Designing a minibinder against a Parcubacteria CARD domain-containing protein

The target is a CARD domain-containing protein from the Parcubacteria group, possibly a single domain of it.

Target sequence: MIDDKDIEKLEESLVTKKEFEGLMEVVAMKDDLKKYATKDDVVEFKDEILKGQDEIIGKLDKLLGEKTMGDAQDKRKTKILEIHNNALKSNKILSEKDSAEIDNLRVF

Starting binder: SDEELVEAFFRDARRLIAAQQRLLAVLSRVQRQKDEAIASGGDDDDVARVFEENSEALESAYDAVAEAYKEFLRSARRLAQ

The two are predicted to dock like this:
Amino acid sequence: MIDDKDIEKLEESLVTKKEFEGLMEVVAMKDDLKKYATKDDVVEFKDEILKGQDEIIGKLDKLLGEKTMGDAQDKRKTKILEIHNNALKSNKILSEKDSAEIDNLRVF
Amino acid sequence: SDEELVEAFFRDARRLIAAQQRLLAVLSRVQRQKDEAIASGGDDDDVARVFEENSEALESAYDAVAEAYKEFLRSARRLAQ
Repeated sequence: MIDDKDIEKLEESLVTKKEFEGLMEVVAMKDDLKKYATKDDVVEFKDEILKGQDEIIGKLDKLLGEKTMGDAQDKRKTKILEIHNNALKSNKILSEKDSAEIDNLRVF
Repeated sequence: SDEELVEAFFRDARRLIAAQQRLLAVLSRVQRQKDEAIASGGDDDDVARVFEENSEALESAYDAVAEAYKEFLRSARRLAQ
């Protein structure tokens, strides 16, 4: 299943856009290239690769954005439960047994 | 040779673009299936099933892009030296 770890793995294998563009500029200016291709050929492939990367990231963000909203809701629910639990403990409403049982669930 | 370096650069650029296109196709299919599940009244379990059913294709396409990208950078750096 694709998740945030899969995205992080891909991003770790990539260079920055600035570094990538710099490398393509150096390649485009090589005199040896001029015998076999044009500067415009290098720019065309650079632009197409960057476009593909942007489209991939955009589709992943859209797919994961909905998952992230669900995760954000889960985090908010967990935080609310933690606040309720702390208030119940502070006011000595929970028995020691119930308090220990909640702690052992390790929700928060 | 210079010719071999230039040929490798453009070969690897095309391979990277092709890998990107394959991943984009898989992502588009997953999005379409997710949209269809939601439109049919599906819940979070139905959406999770869409991701699970496409998990192998997603991982394979993702790995192919990562590998093609590494190969392309290697070829580009050799040419840039």

All structures and binding outcomes here come from computational prediction, and none has been measured.

Problem: The starting binder is the first template, the running best against which mutants are compared. Its F9 touches target M24, V27 and V42, A13 meets target F45, and F72 lies against target F20, M24 and I49. What do F9→M, A13→L and F72→L do?

Solution: The mutant ranks worse. L13 adds target I49, but M9 keeps only V27 and L72 only F20. Removing both rings probably leaves this hydrophobic patch underfilled.

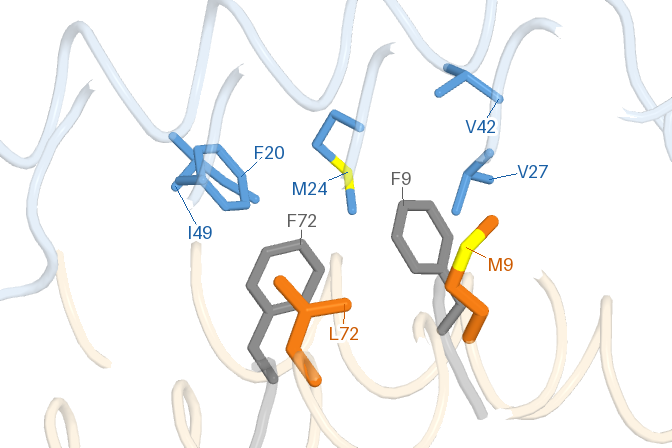
F9→M and F72→L near target F20, M24, V27, V42 and I49, with old side chains gray, new ones orange and target residues blue. Dashes in these pictures mark polar contacts in a single prediction; only those that persist from model to model count as bonds in the text.

Problem: In the binder's second helix, S55 hydrogen-bonds to the backbone of target M1, which E59 grazes. Y62 contacts target I2, L10, L60 and D6, bonding to the D6 backbone. How do S55→D, E59→K and Y62→M fare?

Solution: The modelled interface improves, and this mutant becomes the template. D55 bonds to the backbones of target M1 and I2, K59 lies loosely near D6, and M62 retains D6, L10 and L60. A firmer hold on the target's N-terminus or less repulsion from D6 may help, though no mutation is isolated.

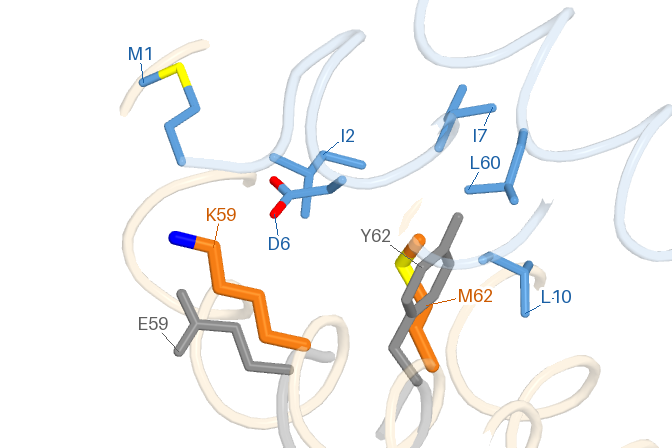
Y62→M and E59→K beside target M1, I2, D6, L10 and L60.

Problem: Binder E3 rests on target Y36, L23 on target I56, and A80 on target V26. What follows from E3→Q, L23→K and A80→G?

Solution: A predicted loss. Q3 and K23 keep their partners, but G80 only brushes V26. Glycine removes a methyl group and tends to weaken helices, while lysine puts charge beside a nonpolar residue; either could contribute.

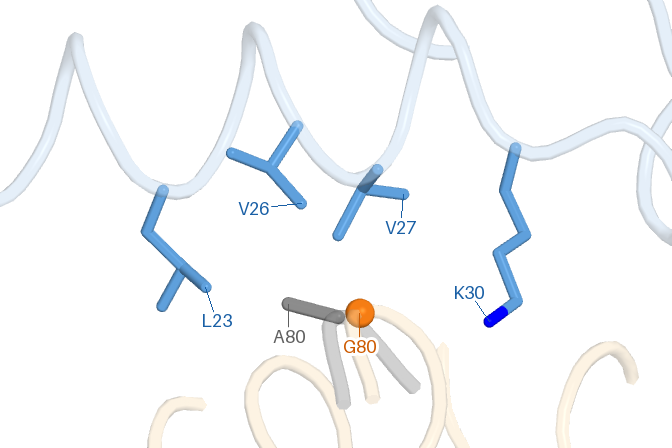
A80→G near target L23, V26, V27 and K30.

Problem: Binder R14 leans on target F45, and F72 sits among target F20, M24 and I49. Do R14→K and F72→W help?

Solution: They come out behind in the prediction. Both keep their partners, yet binder F9 loses target V42 and binder L73 loses target F20. The larger tryptophan may displace its neighbours.

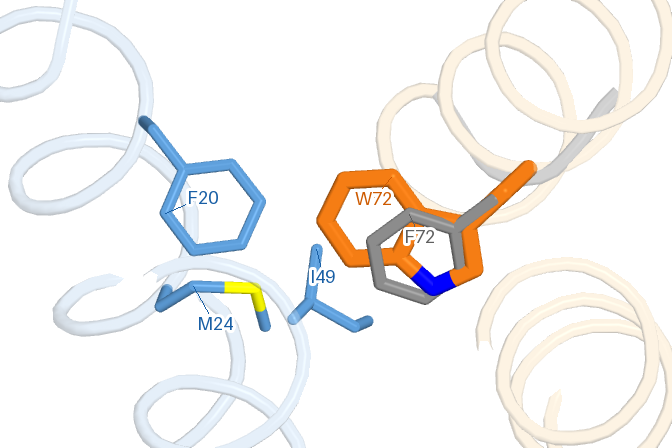
F72→W among target F20, M24 and I49.

Problem: Binder F10 spans target L33, A37, D41 and F45, and L24 meets target E55, I56 and K59. Binder K59 skims target M1, I2 and D6. What about F10→V, L24→I and K59→L?

Solution: The set is predicted to be neutral, so the template stays. I24 keeps the same partners, L59 touches target D6, and V10 retains only F45. Binder F9 now reaches F45 too, perhaps compensating.

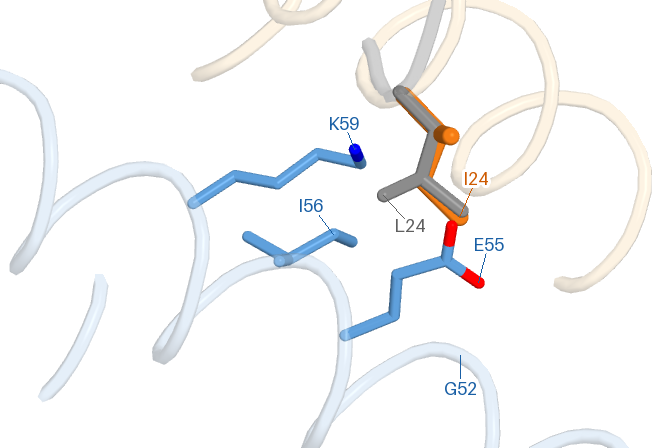
L24→I beside target G52, E55, I56 and K59.

Problem: Binder F9 and F72 share target M24, while binder L23 contacts target I56. What happens with F9→Q, L23→D and F72→L?

Solution: The modelled interface deteriorates and the binder settles in a different position. Q9 leaves its hydrophobic partners, D23 hardly reaches I56, and L72 loses M24. Polar side chains at 9 and 23 probably suit these nonpolar surfaces poorly.

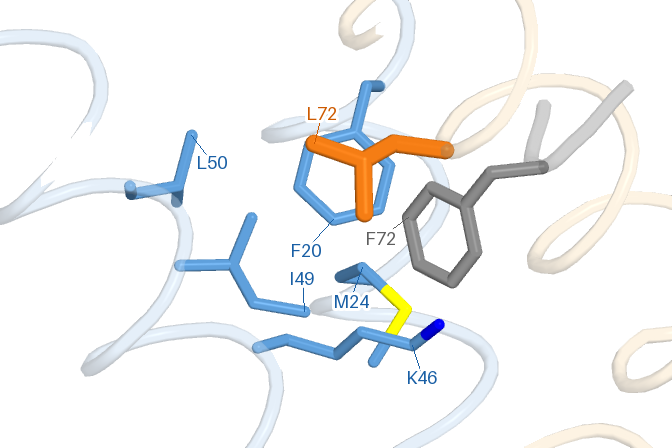
F72→L near target F20, M24, K46, I49 and L50.

Problem: Along the binder's first helix, L23 touches target I56, L27 touches target I56, K59 and L60, and K34 forms a salt bridge with target E66. How do L23→M, L27→F and K34→R compare?

Solution: The prediction is about level. M23 adds target L60, F27 trades I56 for L63, and R34 has no lasting partner. Either the salt bridge matters little or the new packing offsets its loss.

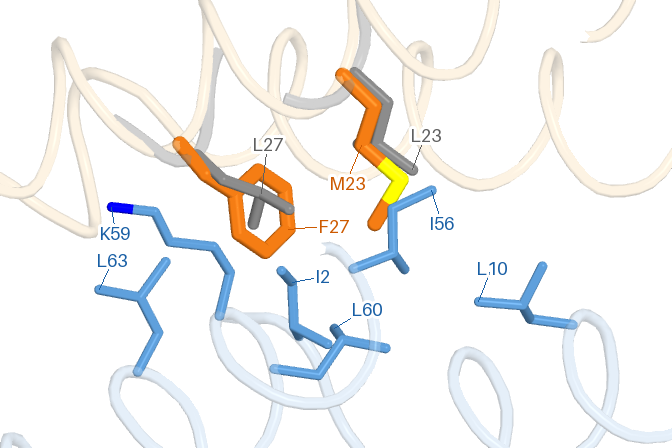
L27→F and L23→M near target I56, K59, L60 and L63.

Problem: Binder D2 sits against the like-charged target D32, and L27 against target I56, K59 and L60. What do the charge changes D2→R and L27→E bring?

Solution: The mutant ranks about the same. R2 forms a salt bridge with D32 but approaches positive target K30, possibly cancelling the benefit. E27 keeps leucine's partners and adds L63, so this position seems permissive.

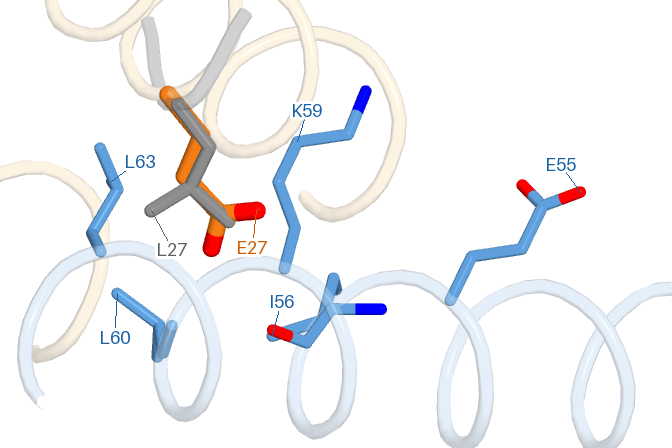
L27→E beside target I56, K59, L60 and L63.

Problem: Binder F9 contacts target M24, V27 and V42, A13 faces target F45, and I17 covers target F45, E48 and I49. What results from F9→Y, A13→N and I17→V?

Solution: Together they are predicted to be deleterious. Y9 keeps only V27, N13 grazes F45 and I49, and V17 holds only E48. Added polarity and a shorter side chain likely weaken the hydrophobic packing.

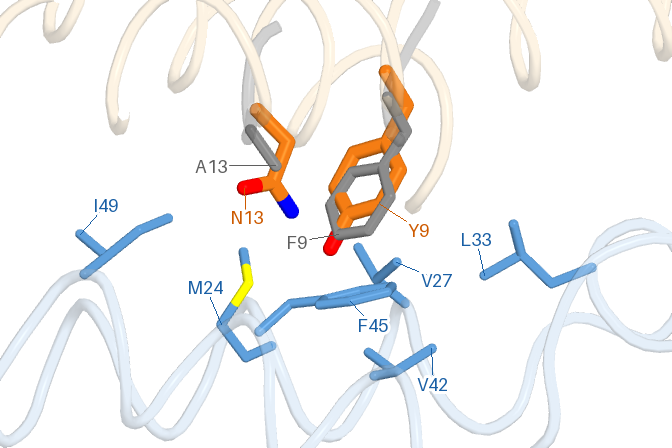
F9→Y and A13→N near target M24, V27, V42, F45 and I49.

Problem: Binder R14 touches target F45, and K70 touches target S13. Do R14→V and K70→N change anything?

Solution: The ranking hardly moves. V14 still meets F45, while N70 is barely within reach of S13. Position 14 apparently needs no charge, which points to F72→W as the likelier cost when it accompanied R14→K.

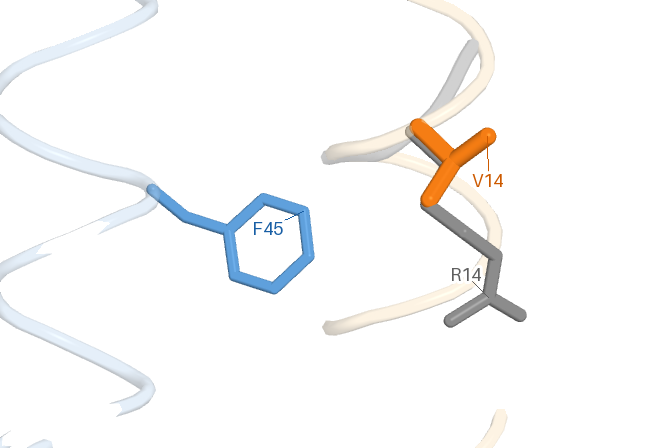
R14→V beside target F45.

Problem: Binder K34 pairs with target E66, F72 contacts target F20, M24 and I49, and L73 meets target V15 and F20 in the starting model. How do K34→H, F72→Y and L73→G fare?

Solution: The result is a predicted loss. H34 touches E66 without a salt bridge, Y72 keeps its partners, and G73 loses touch with the target. The missing leucine, or a hydroxyl in nonpolar surroundings, may be responsible.

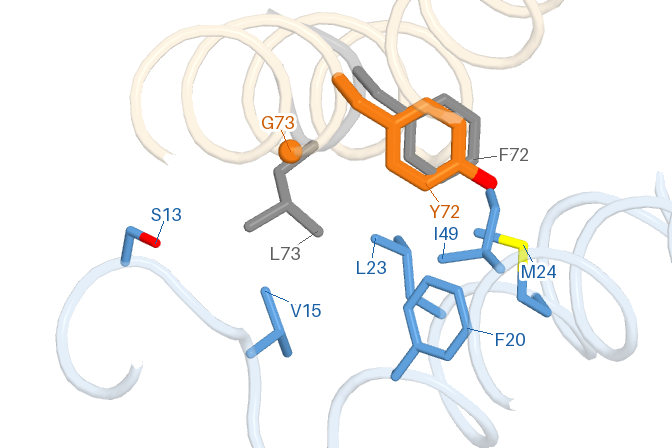
F72→Y and L73→G near target V15, F20, M24 and I49.

Problem: Binder D2 adjoins target D32, D55 bonds to the backbones of target M1 and I2, and M62 touches target D6, L10 and L60. What about D2→S, D55→S and M62→F?

Solution: The prediction shows no clear change. S2 hydrogen-bonds to D32, S55 keeps only the M1 bond, and F62 swaps D6 for I2. Neither D55 nor M62 appears indispensable in this combination.

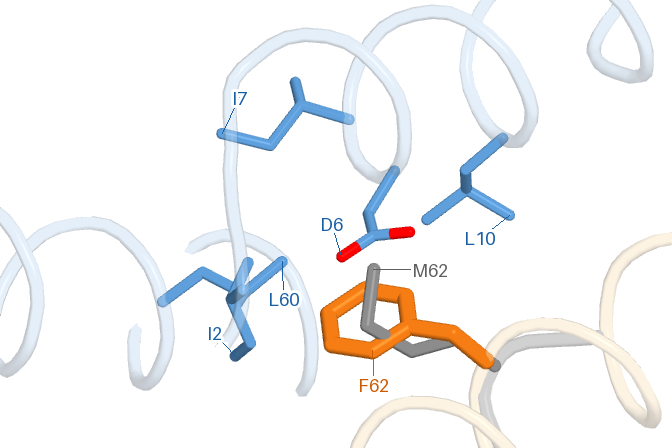
M62→F among target I2, D6, L10 and L60.

Problem: Binder E7 has no regular partner on the target, and L27 contacts target I56, K59 and L60. What comes of E7→Q and L27→I?

Solution: A predicted gain, and both mutations enter the template. Q7 remains unengaged, I27 keeps K59 and L60, and binder Y69 gains a hydrogen bond to the backbone of target V15. That bond also appears in neutral mutants, so the contacts do not explain the gain.

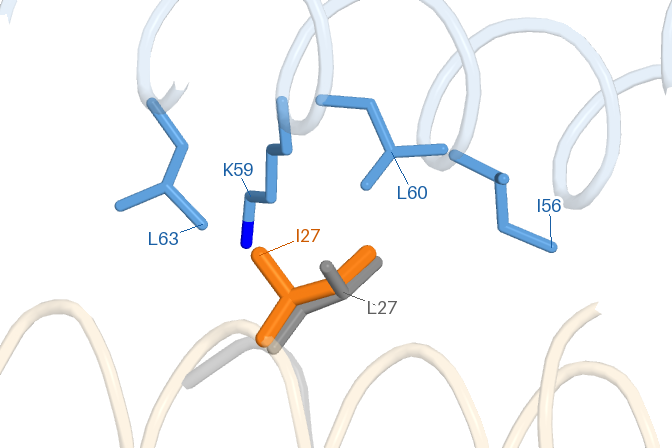
L27→I near target I56, K59, L60 and L63.

Problem: Binder L24 touches target E55 and I56, and V30 touches target L63. Y69 lies against target S13, L14 and F20 while bonding to V15. How do L24→I, V30→T and Y69→N compare?

Solution: This mutant comes out behind in the prediction. I24 adds target K59 and T30 keeps L63, but N69 offers only a bond to the S13 backbone. Since L24→I appeared in a neutral mutant, the lost ring is a likelier cause, perhaps alongside the polar T30.

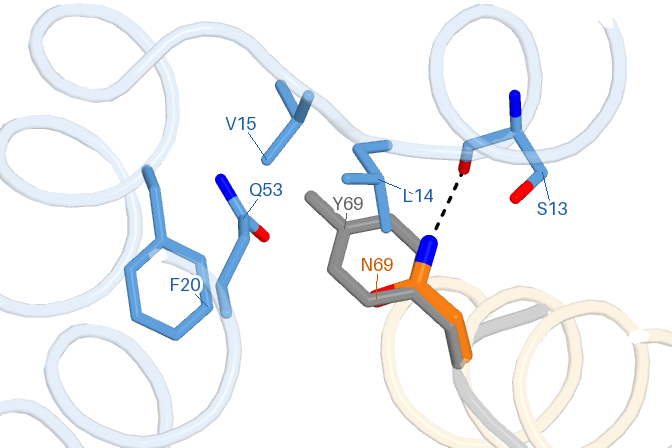
Y69→N near target S13, L14, V15 and F20.

Problem: Binder L16 rests on target I49, and L73 on target F20. What do L16→Y and L73→V do?

Solution: The pair ranks worse. Y16 keeps I49 and hydrogen-bonds to target Q53, but V73 loses F20 and merely brushes target L23. As with glycine, a shorter residue at 73 may leave a gap.

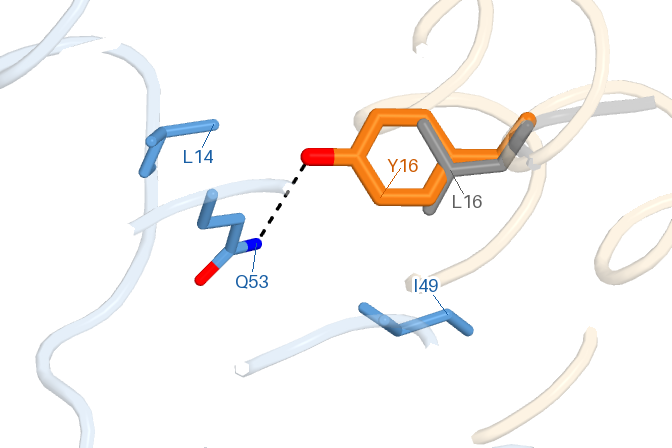
L16→Y near target L14, I49 and Q53.

Problem: Binder I17 covers target F45, E48 and I49, and A76 faces target L23. What happens on enlarging both, with I17→Y and A76→L?

Solution: The predicted loss is large. Y17 only skims E48 and I49. L76 reaches target F20, L23, M24 and V27, while binder F9 loses target V27 and V42, and F10 loses target L33. The extra bulk probably pries apart a snug fit.

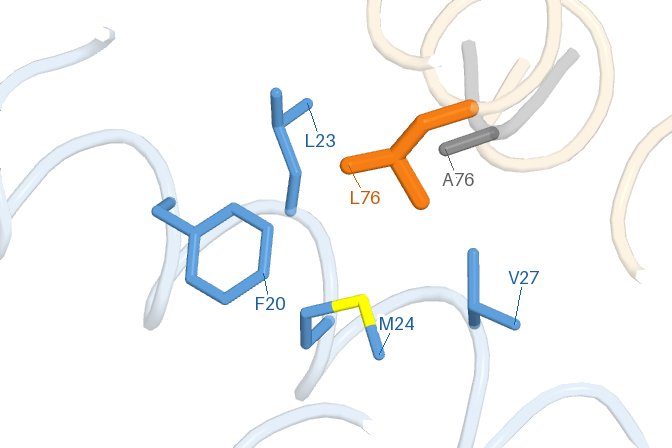
A76→L among target F20, L23, M24 and V27.

The best design carries E7→Q, L27→I, S55→D, E59→K and Y62→M, and ranks far better than the start in the prediction, with a confidently modelled interface.

Final binder: SDEELVQAFFRDARRLIAAQQRLLAVISRVQRQKDEAIASGGDDDDVARVFEENDEALKSAMDAVAEAYKEFLRSARRLAQ

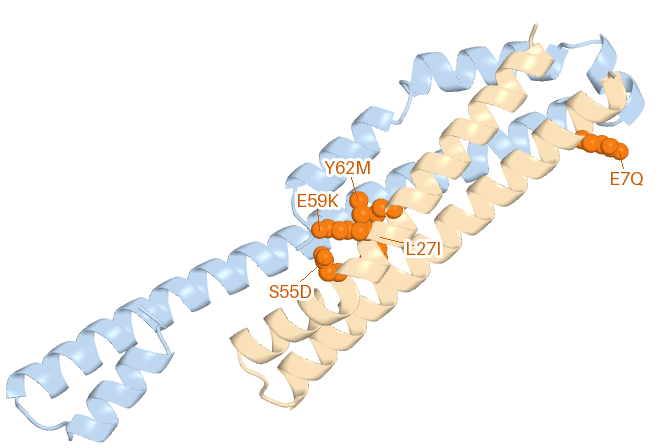
The final complex, with the target pale blue, the binder pale orange and side chains that differ from the start as orange spheres.

The predictions favor a close hydrophobic fit over target F20, M24, V27, V42, F45 and I49. On the binder, that means phenylalanine at 9 and 72, isoleucine at 17, leucine at 73 and alanine at 13 and 76, although each was only changed alongside other positions. They also favor a nonpolar residue at 23 against target I56 and tyrosine at 69 by target L14. Near the target's N-terminus, the favored combination is D55, K59 and M62, with some latitude.

Binder positions 2, 14 and 27 tolerate varied side chains, with I27 and Q7 together ranking best, and extra salt bridges or hydrogen bonds do not reliably help. The predictions argue against polar groups in the hydrophobic patch, glycine at helical contacts, and added bulk at binder 17, 72 or 76.